Client: My starting design is a 94-residue minibinder against a phage gp6-like head-tail connector protein from Micrococcales. How does it sit?

Target: MGDIRLLSLTIRLNDEECRTMVAMHIPEPGPLPLDKITADLRRLAGDLADRFTGVATVAQDSDTGVVEGADVVPTAQGAVRVWWMHSAEDIIVGVGDAPGWELPRTAASVEVVRAILDAAAAGLVEVGKGRGITTYRVRTPDGEAREDTHEGFLGVLLTMPWKARLRWENATPFAAGLTHN

Starting design: MKIIEIEVDGAEVLANRITPQGNLYIIAEAPNESGELEYVLLRISLKDLLRKLGLPTEGVRFAPDKKPFRPGEPKSKVRIIIDPDGFARSELVN

Co-folded model of the target and the binder:
Amino acid sequence: MGDIRLLSLTIRLNDEECRTMVAMHIPEPGPLPLDKITADLRRLAGDLADRFTGVATVAQDSDTGVVEGADVVPTAQGAVRVWWMHSAEDIIVGVGDAPGWELPRTAASVEVVRAILDAAAAGLVEVGKGRGITTYRVRTPDGEAREDTHEGFLGVLLTMPWKARLRWENATPFAAGLTHN
Amino acid sequence: MKIIEIEVDGAEVLANRITPQGNLYIIAEAPNESGELEYVLLRISLKDLLRKLGLPTEGVRFAPDKKPFRPGEPKSKVRIIIDPDGFARSELVN
Repeated sequence: MGDIRLLSLTIRLNDEECRTMVAMHIPEPGPLPLDKITADLRRLAGDLADRFTGVATVAQDSDTGVVEGADVVPTAQGAVRVWWMHSAEDIIVGVGDAPGWELPRTAASVEVVRAILDAAAAGLVEVGKGRGITTYRVRTPDGEAREDTHEGFLGVLLTMPWKARLRWENATPFAAGLTHN
Repeated sequence: MKIIEIEVDGAEVLANRITPQGNLYIIAEAPNESGELEYVLLRISLKDLLRKLGLPTEGVRFAPDKKPFRPGEPKSKVRIIIDPDGFARSELVN
């Protein structure tokens, strides 16, 4: 008979008028599955390290047993980095500084990660910049457009009811000559 | 302005992130049954957390987090800050 291990959290609420403390117990998250999804994402990171030799750094996050991921950082100025992480719960993939997209842990999601990598490497990312805000539009070969936004805390405060115009530029490919003219 | 602080008992916190979907992810490091340190990934629904604290969940907005989500300098707490306009953000603090 196995016991489920619980993690204890102490949670304090401090607002200007009151203070509250609550204990919370949550189940310990499961370990990263050693399944085909994990194998495919590890293989992807290895393939990208080979593919992008000299044009991007592929840093695989250390094996923690509960979460893995990779960070693909191009050297070309204006190119957009791609990162992912995964756990027993999900896959998260993102571009640049934006928070990323939460995907179910499926083979189709691995293909989404690959498609976003291919798009970024080909410069098929539009970057829209405004005051304290950066928006990324990723165009993948299947024609699905994905948009994600990074806002700094000041960017949230500066969001206006009228439109602040974003300056849109295409991202640079990871290597010159990899684009279709 | 509301400040929520989360301690993972017996652990240090190494990374945090709030997603646009309203989930707080935390990487913590805690001893396992053998006493060896291991990473633990926590996922906390911010709306569920607010309900447990007796706080309203309406009007809460999730500001994107700028920092990389991977283990960094250990800290003792995750601090969630909800400003008067309802924007939630998080950081690691001692």

Consultant: All structures and binding effects here are computed predictions, not measurements. The binder's first strand pairs, backbone to backbone, with the target strand from Ser8 to Asn14. Binder Leu49 and Leu53 cover a hydrophobic patch around target Ile11, while binder Thr19, Asn23 and Tyr25 hydrogen-bond to target Glu102. Each design is compared with the template, meaning the best so far.

Client: What happens on changing the binder's aspartate 9 to asparagine?

Consultant: It ranks about the same, so the template stays. Both residues hydrogen-bond to target Ser8 and Thr10, suggesting that the charge is dispensable.

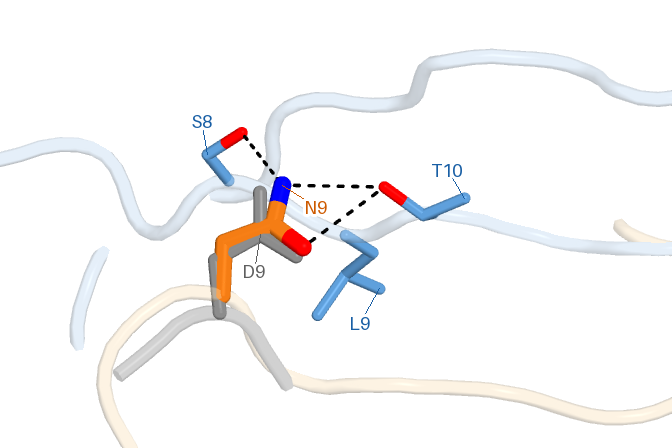
Aspartate 9 to asparagine, with the old side chain gray, the new one orange, and target Ser8, Leu9 and Thr10 blue. In every panel, a dashed line is a polar contact in that particular model; only those that persist from model to model count as bonds in the text.

Client: And proline 20 to serine?

Consultant: That ranks far better and becomes the template. In this loop, proline rests against target Pro99, whereas serine hydrogen-bonds to the backbone of target Gly100. Serine brings a hydroxyl and a backbone NH, both absent in proline, which may explain the gain.

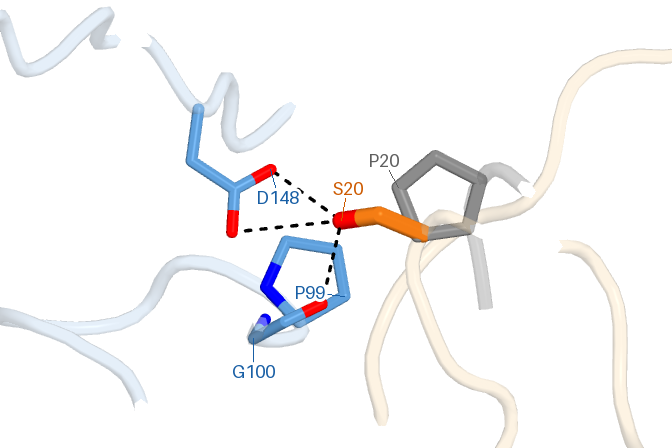
Proline 20 to serine, beside target Pro99, Gly100 and Asp148.

Client: What about glutamate 7 to arginine?

Consultant: The ranking hardly moves. This strand position loses its salt bridge to target Arg12 but keeps its backbone bond to target Thr10, so the bridge appears inessential.

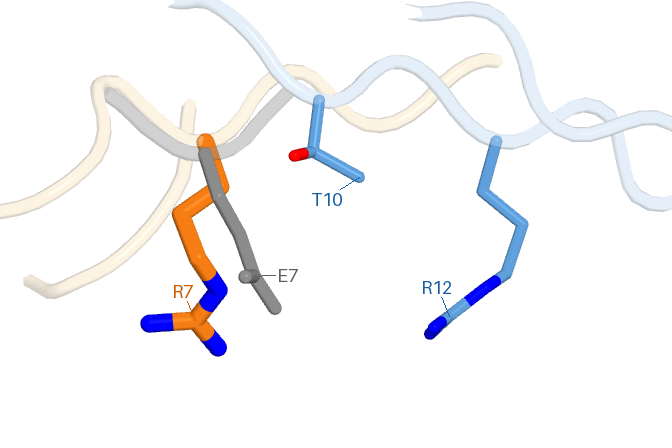
Glutamate 7 to arginine, with target Thr10 and Arg12.

Client: Proline 31 to glutamine?

Consultant: It ranks level with the template. A backbone hydrogen bond from this strand residue to target Arg5 fades to a glancing contact, apparently at little cost.

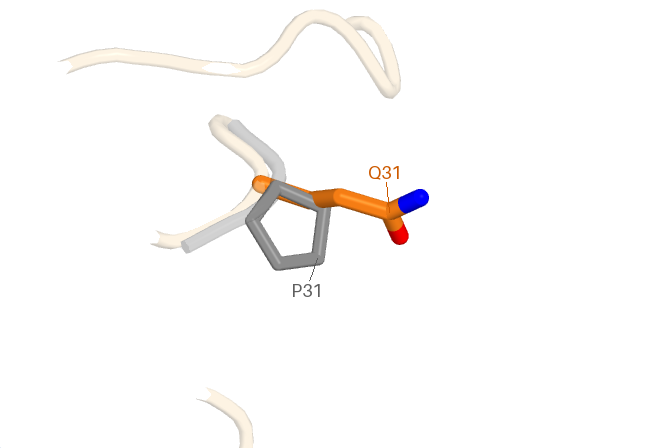
Proline 31 to glutamine, with no target residue near enough to draw.

Client: Suppose I combine glutamate 5 to alanine, aspartate 9 to tyrosine and tyrosine 25 to leucine.

Consultant: That design ranks far worse. The binder shifts, and its first strand slips by two residues: position 5 pairs with target Thr10 instead of Arg12, and position 9 with target Leu6 instead of Ser8. Binder Leu25 also lacks the hydroxyl for bonding to target Asp90 and Glu102. No single swap can be blamed.

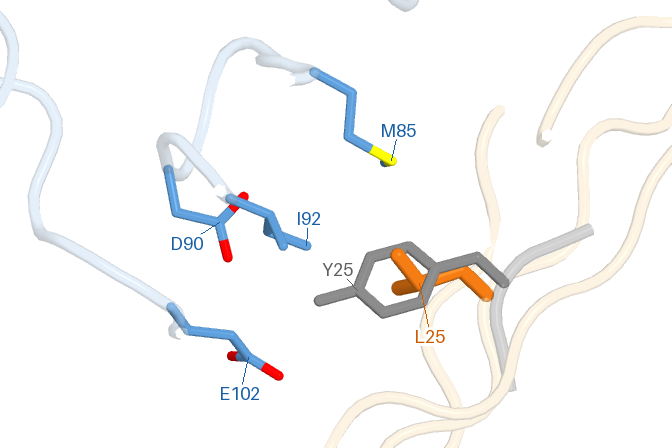
Tyrosine 25 to leucine, among target Met85, Asp90, Ile92 and Glu102.

Client: How about glutamate 7 to aspartate, serine 20 to glutamate and leucine 53 to asparagine?

Consultant: This also ranks far worse. Binder Glu20 loses the bonds to target Gly100 and sits near the similarly negative target Asp148. In the helix, polar Asn53 gives up target Ile11 and Val22, while binder Asp7 loses the bridge to target Arg12. Repulsion and poorer packing are both plausible causes.

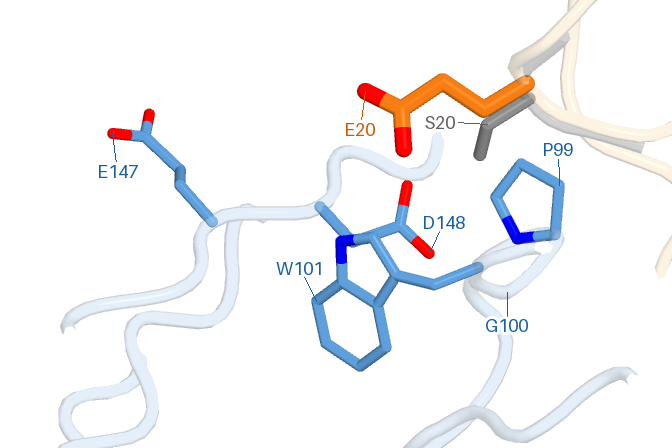
Serine 20 to glutamate, near target Pro99, Gly100 and Asp148.

Client: What does leucine 53 to serine do alone?

Consultant: It ranks worse. Leucine nestles against target Ile11, Leu13 and Val22, a patch that small, polar serine scarcely reaches. The site seems to need hydrophobic bulk.

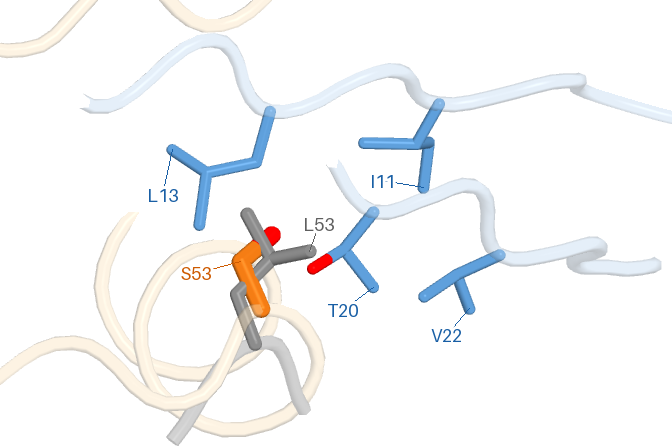
Leucine 53 to serine, facing target Ile11, Leu13 and Val22.

Client: Phenylalanine 87 to tyrosine?

Consultant: There is no real change in rank. In the template this strand residue has no consistent partner, and tyrosine only grazes target Met160.

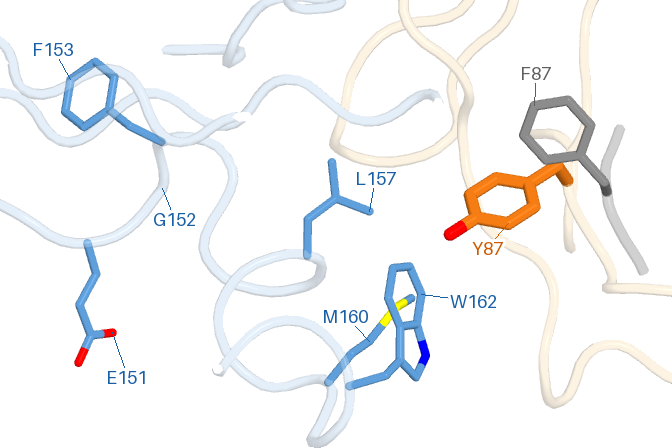
Phenylalanine 87 to tyrosine, near target Phe153, Met160 and Trp162.

Client: And glutamate 33 to asparagine?

Consultant: The two rank alike. Glutamate brushes target Met1 and Arg5, while asparagine hydrogen-bonds to that arginine without evident benefit from this loop contact.

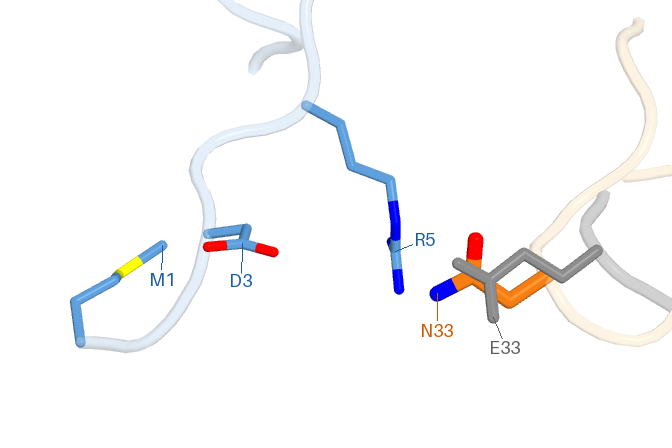
Glutamate 33 to asparagine, with target Met1, Asp3 and Arg5.

Client: What of methionine 1 to arginine, glutamate 5 to isoleucine and tyrosine 25 to leucine?

Consultant: Together they rank worse. Position 1 has little contact either way, and binder Ile5 keeps the backbone bond to target Arg12. On the third strand, Leu25 loses the bonds to target Asp90 and Glu102 and most contact with target Ile92. That makes it the likeliest cause, though it is never tested alone.

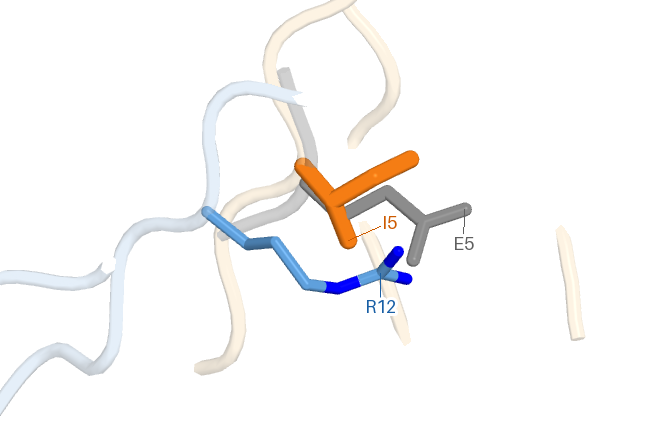
Glutamate 5 to isoleucine, beside target Arg12.

Client: Leucine 53 to methionine, lysine 66 to histidine and phenylalanine 87 to glycine?

Consultant: The result is roughly a tie. Methionine keeps leucine's partners and adds target Thr20, consistent with a need for hydrophobic bulk. Binder His66 meets target His150, and position 87 still lacks a partner. Binder Ser20 loses one bond to target Gly100, so gains and losses may cancel.

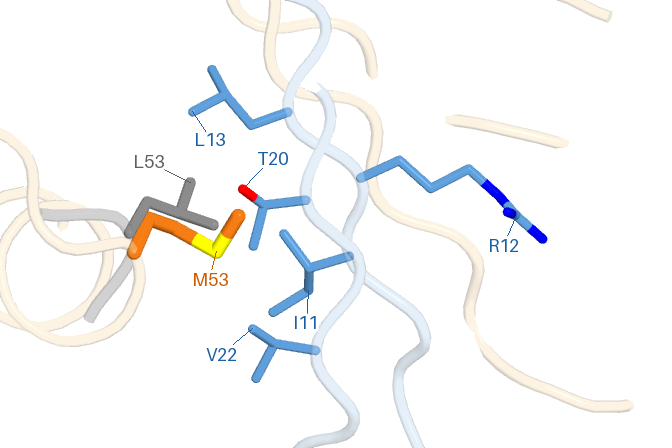
Leucine 53 to methionine, against target Ile11, Leu13, Thr20 and Val22.

Client: What about isoleucine 27 to leucine, alanine 30 to arginine and arginine 43 to lysine?

Consultant: This design ranks better, and all three strand swaps enter the template. Binder Arg30 forms a salt bridge with target Glu28, where alanine has no lasting contact. Binder Lys43 bridges target Asp90 and Glu102, where arginine bridges Glu89 and Asp90. Position 27 touches only lightly either way. Better charge pairing is a reasonable inference, but the credit belongs to the set.

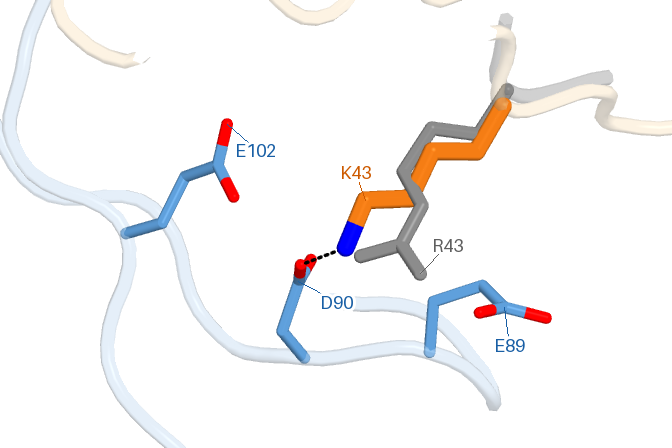
Arginine 43 to lysine, with target Glu89, Asp90 and Glu102.

Client: Phenylalanine 62 to proline?

Consultant: It ranks better and is carried forward. Phenylalanine has no stable partner, whereas proline lies against target Pro99, and nearby binder Asp65 gains a backbone bond to target Asp97. Proline's rigid ring may hold this loop in a shape that suits the target.

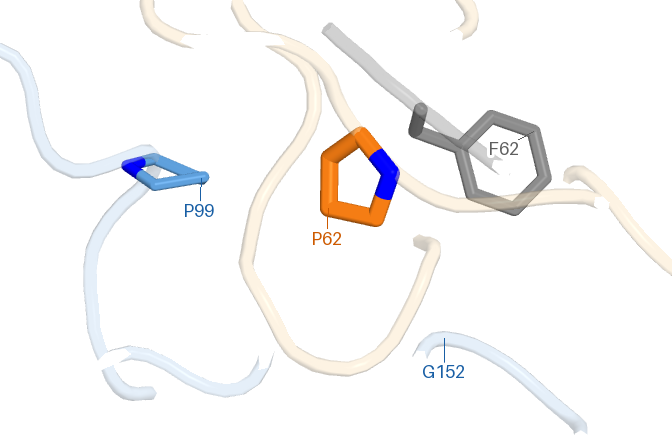
Phenylalanine 62 to proline, near target Pro99 and Gly152.

Client: How do aspartate 9 to asparagine, glutamine 21 to glutamate and glycine 22 to asparagine fare?

Consultant: They leave the rank much as it is. Binder Asn9 adds contact with target Leu9, while binder Asn22 finds no partner. Binder Glu21 keeps the bond to the backbone of target Glu102, although it brings two negative charges close.

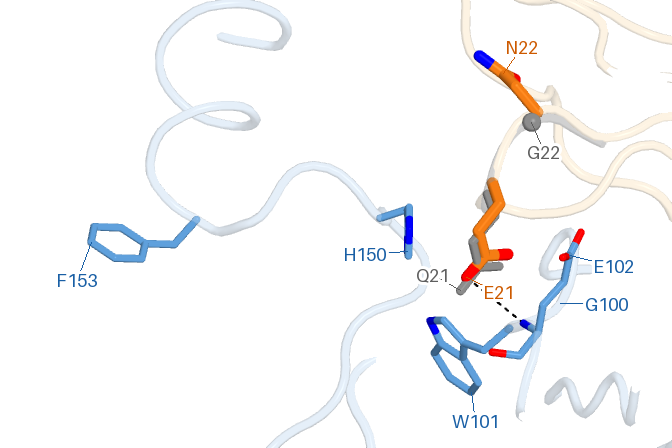
Glutamine 21 to glutamate and glycine 22 to asparagine, near target Glu102, His150 and Phe153.

Client: And glutamate 7 to aspartate by itself?

Consultant: It ranks on a par with the template. As with arginine, the bridge to target Arg12 goes and the backbone pairing stays. This suggests that the earlier drop involving this swap owes more to positions 20 and 53.

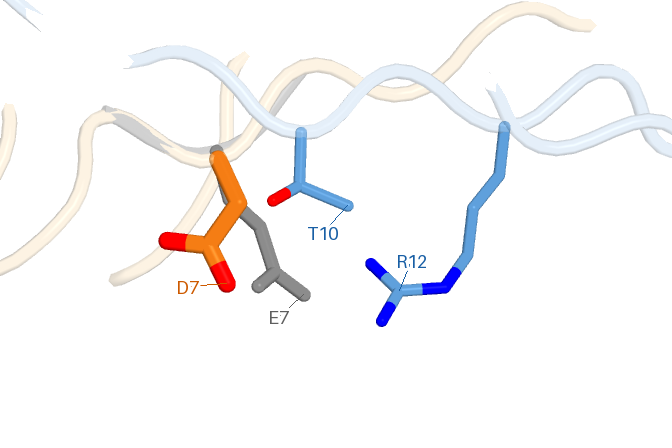
Glutamate 7 to aspartate, with target Thr10 and Arg12.

Client: Leucine 55 to serine?

Consultant: Again the rank holds steady. This loop leucine leans on target Leu13, which serine merely skims, so its packing appears less important than that of binder Leu53.

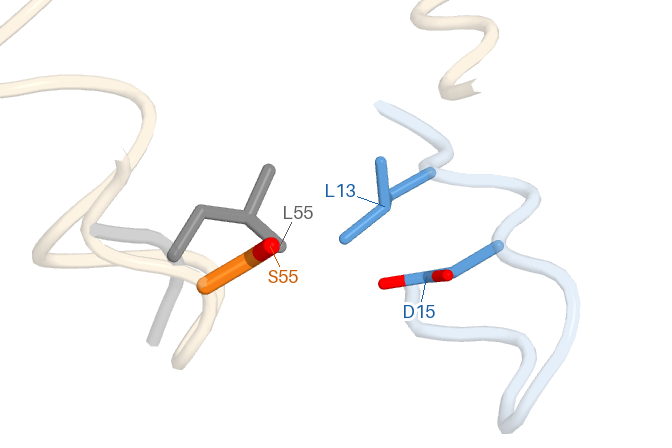
Leucine 55 to serine, beside target Leu13 and Asp15.

Client: What about aspartate 9 to asparagine, glutamine 21 to glutamate and aspartate 65 to threonine?

Consultant: That ranks about the same. Binder Asn9 adds bonding to target Ser8, binder Glu21 again puts its charge near target Glu102, and binder Thr65 keeps the backbone bond to target Asp97. The main contacts survive, and the template stays.

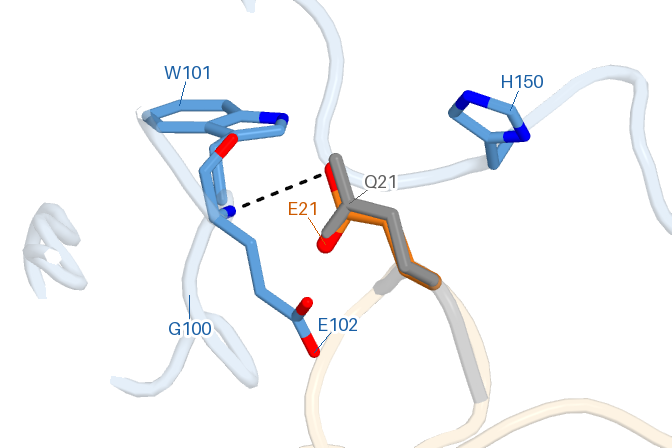
Glutamine 21 to glutamate, near target Trp101 and Glu102.

Client: Which design is best overall?

Consultant: The one carrying proline 20 to serine, isoleucine 27 to leucine, alanine 30 to arginine, arginine 43 to lysine and phenylalanine 62 to proline. It ranks far better than the start, and its interface is predicted with confidence.

Final design: MKIIEIEVDGAEVLANRITSQGNLYILAERPNESGELEYVLLKISLKDLLRKLGLPTEGVRPAPDKKPFRPGEPKSKVRIIIDPDGFARSELVN

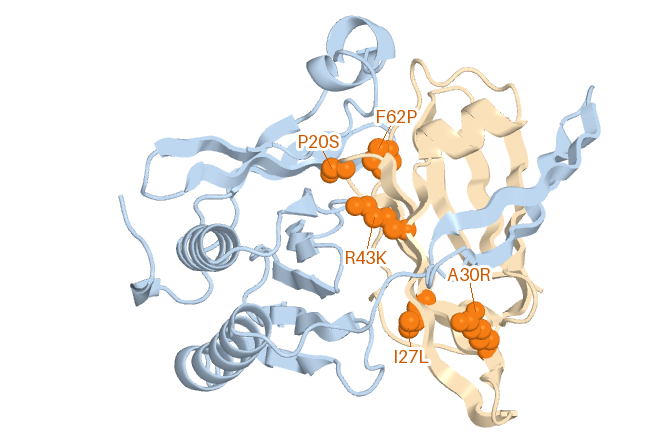
The final complex, with the target pale blue, the binder pale orange and side chains that differ from the start as orange spheres.

Client: So what does this target want from a binder?

Consultant: The predictions favor a strand paired in register with target Ser8 to Asn14 through binder positions 3, 5, 7 and 9, with some side-chain freedom at 7 and 9. Alongside it, they favor a bulky hydrophobic residue at 53, leucine or methionine, over target Ile11, Leu13 and Val22.

At the target's Pro99 and Gly100 loop, they favor binder Ser20 and Pro62, each supported by a single swap. Evidence from combined swaps also points to binder Tyr25 and Lys43 facing target Asp90 and Glu102, and binder Arg30 facing target Glu28.

They disfavor proline at 20 and a small polar residue at 53. Less certainly, they argue against glutamate at 20, leucine at 25 and combinations that pull the first strand out of register.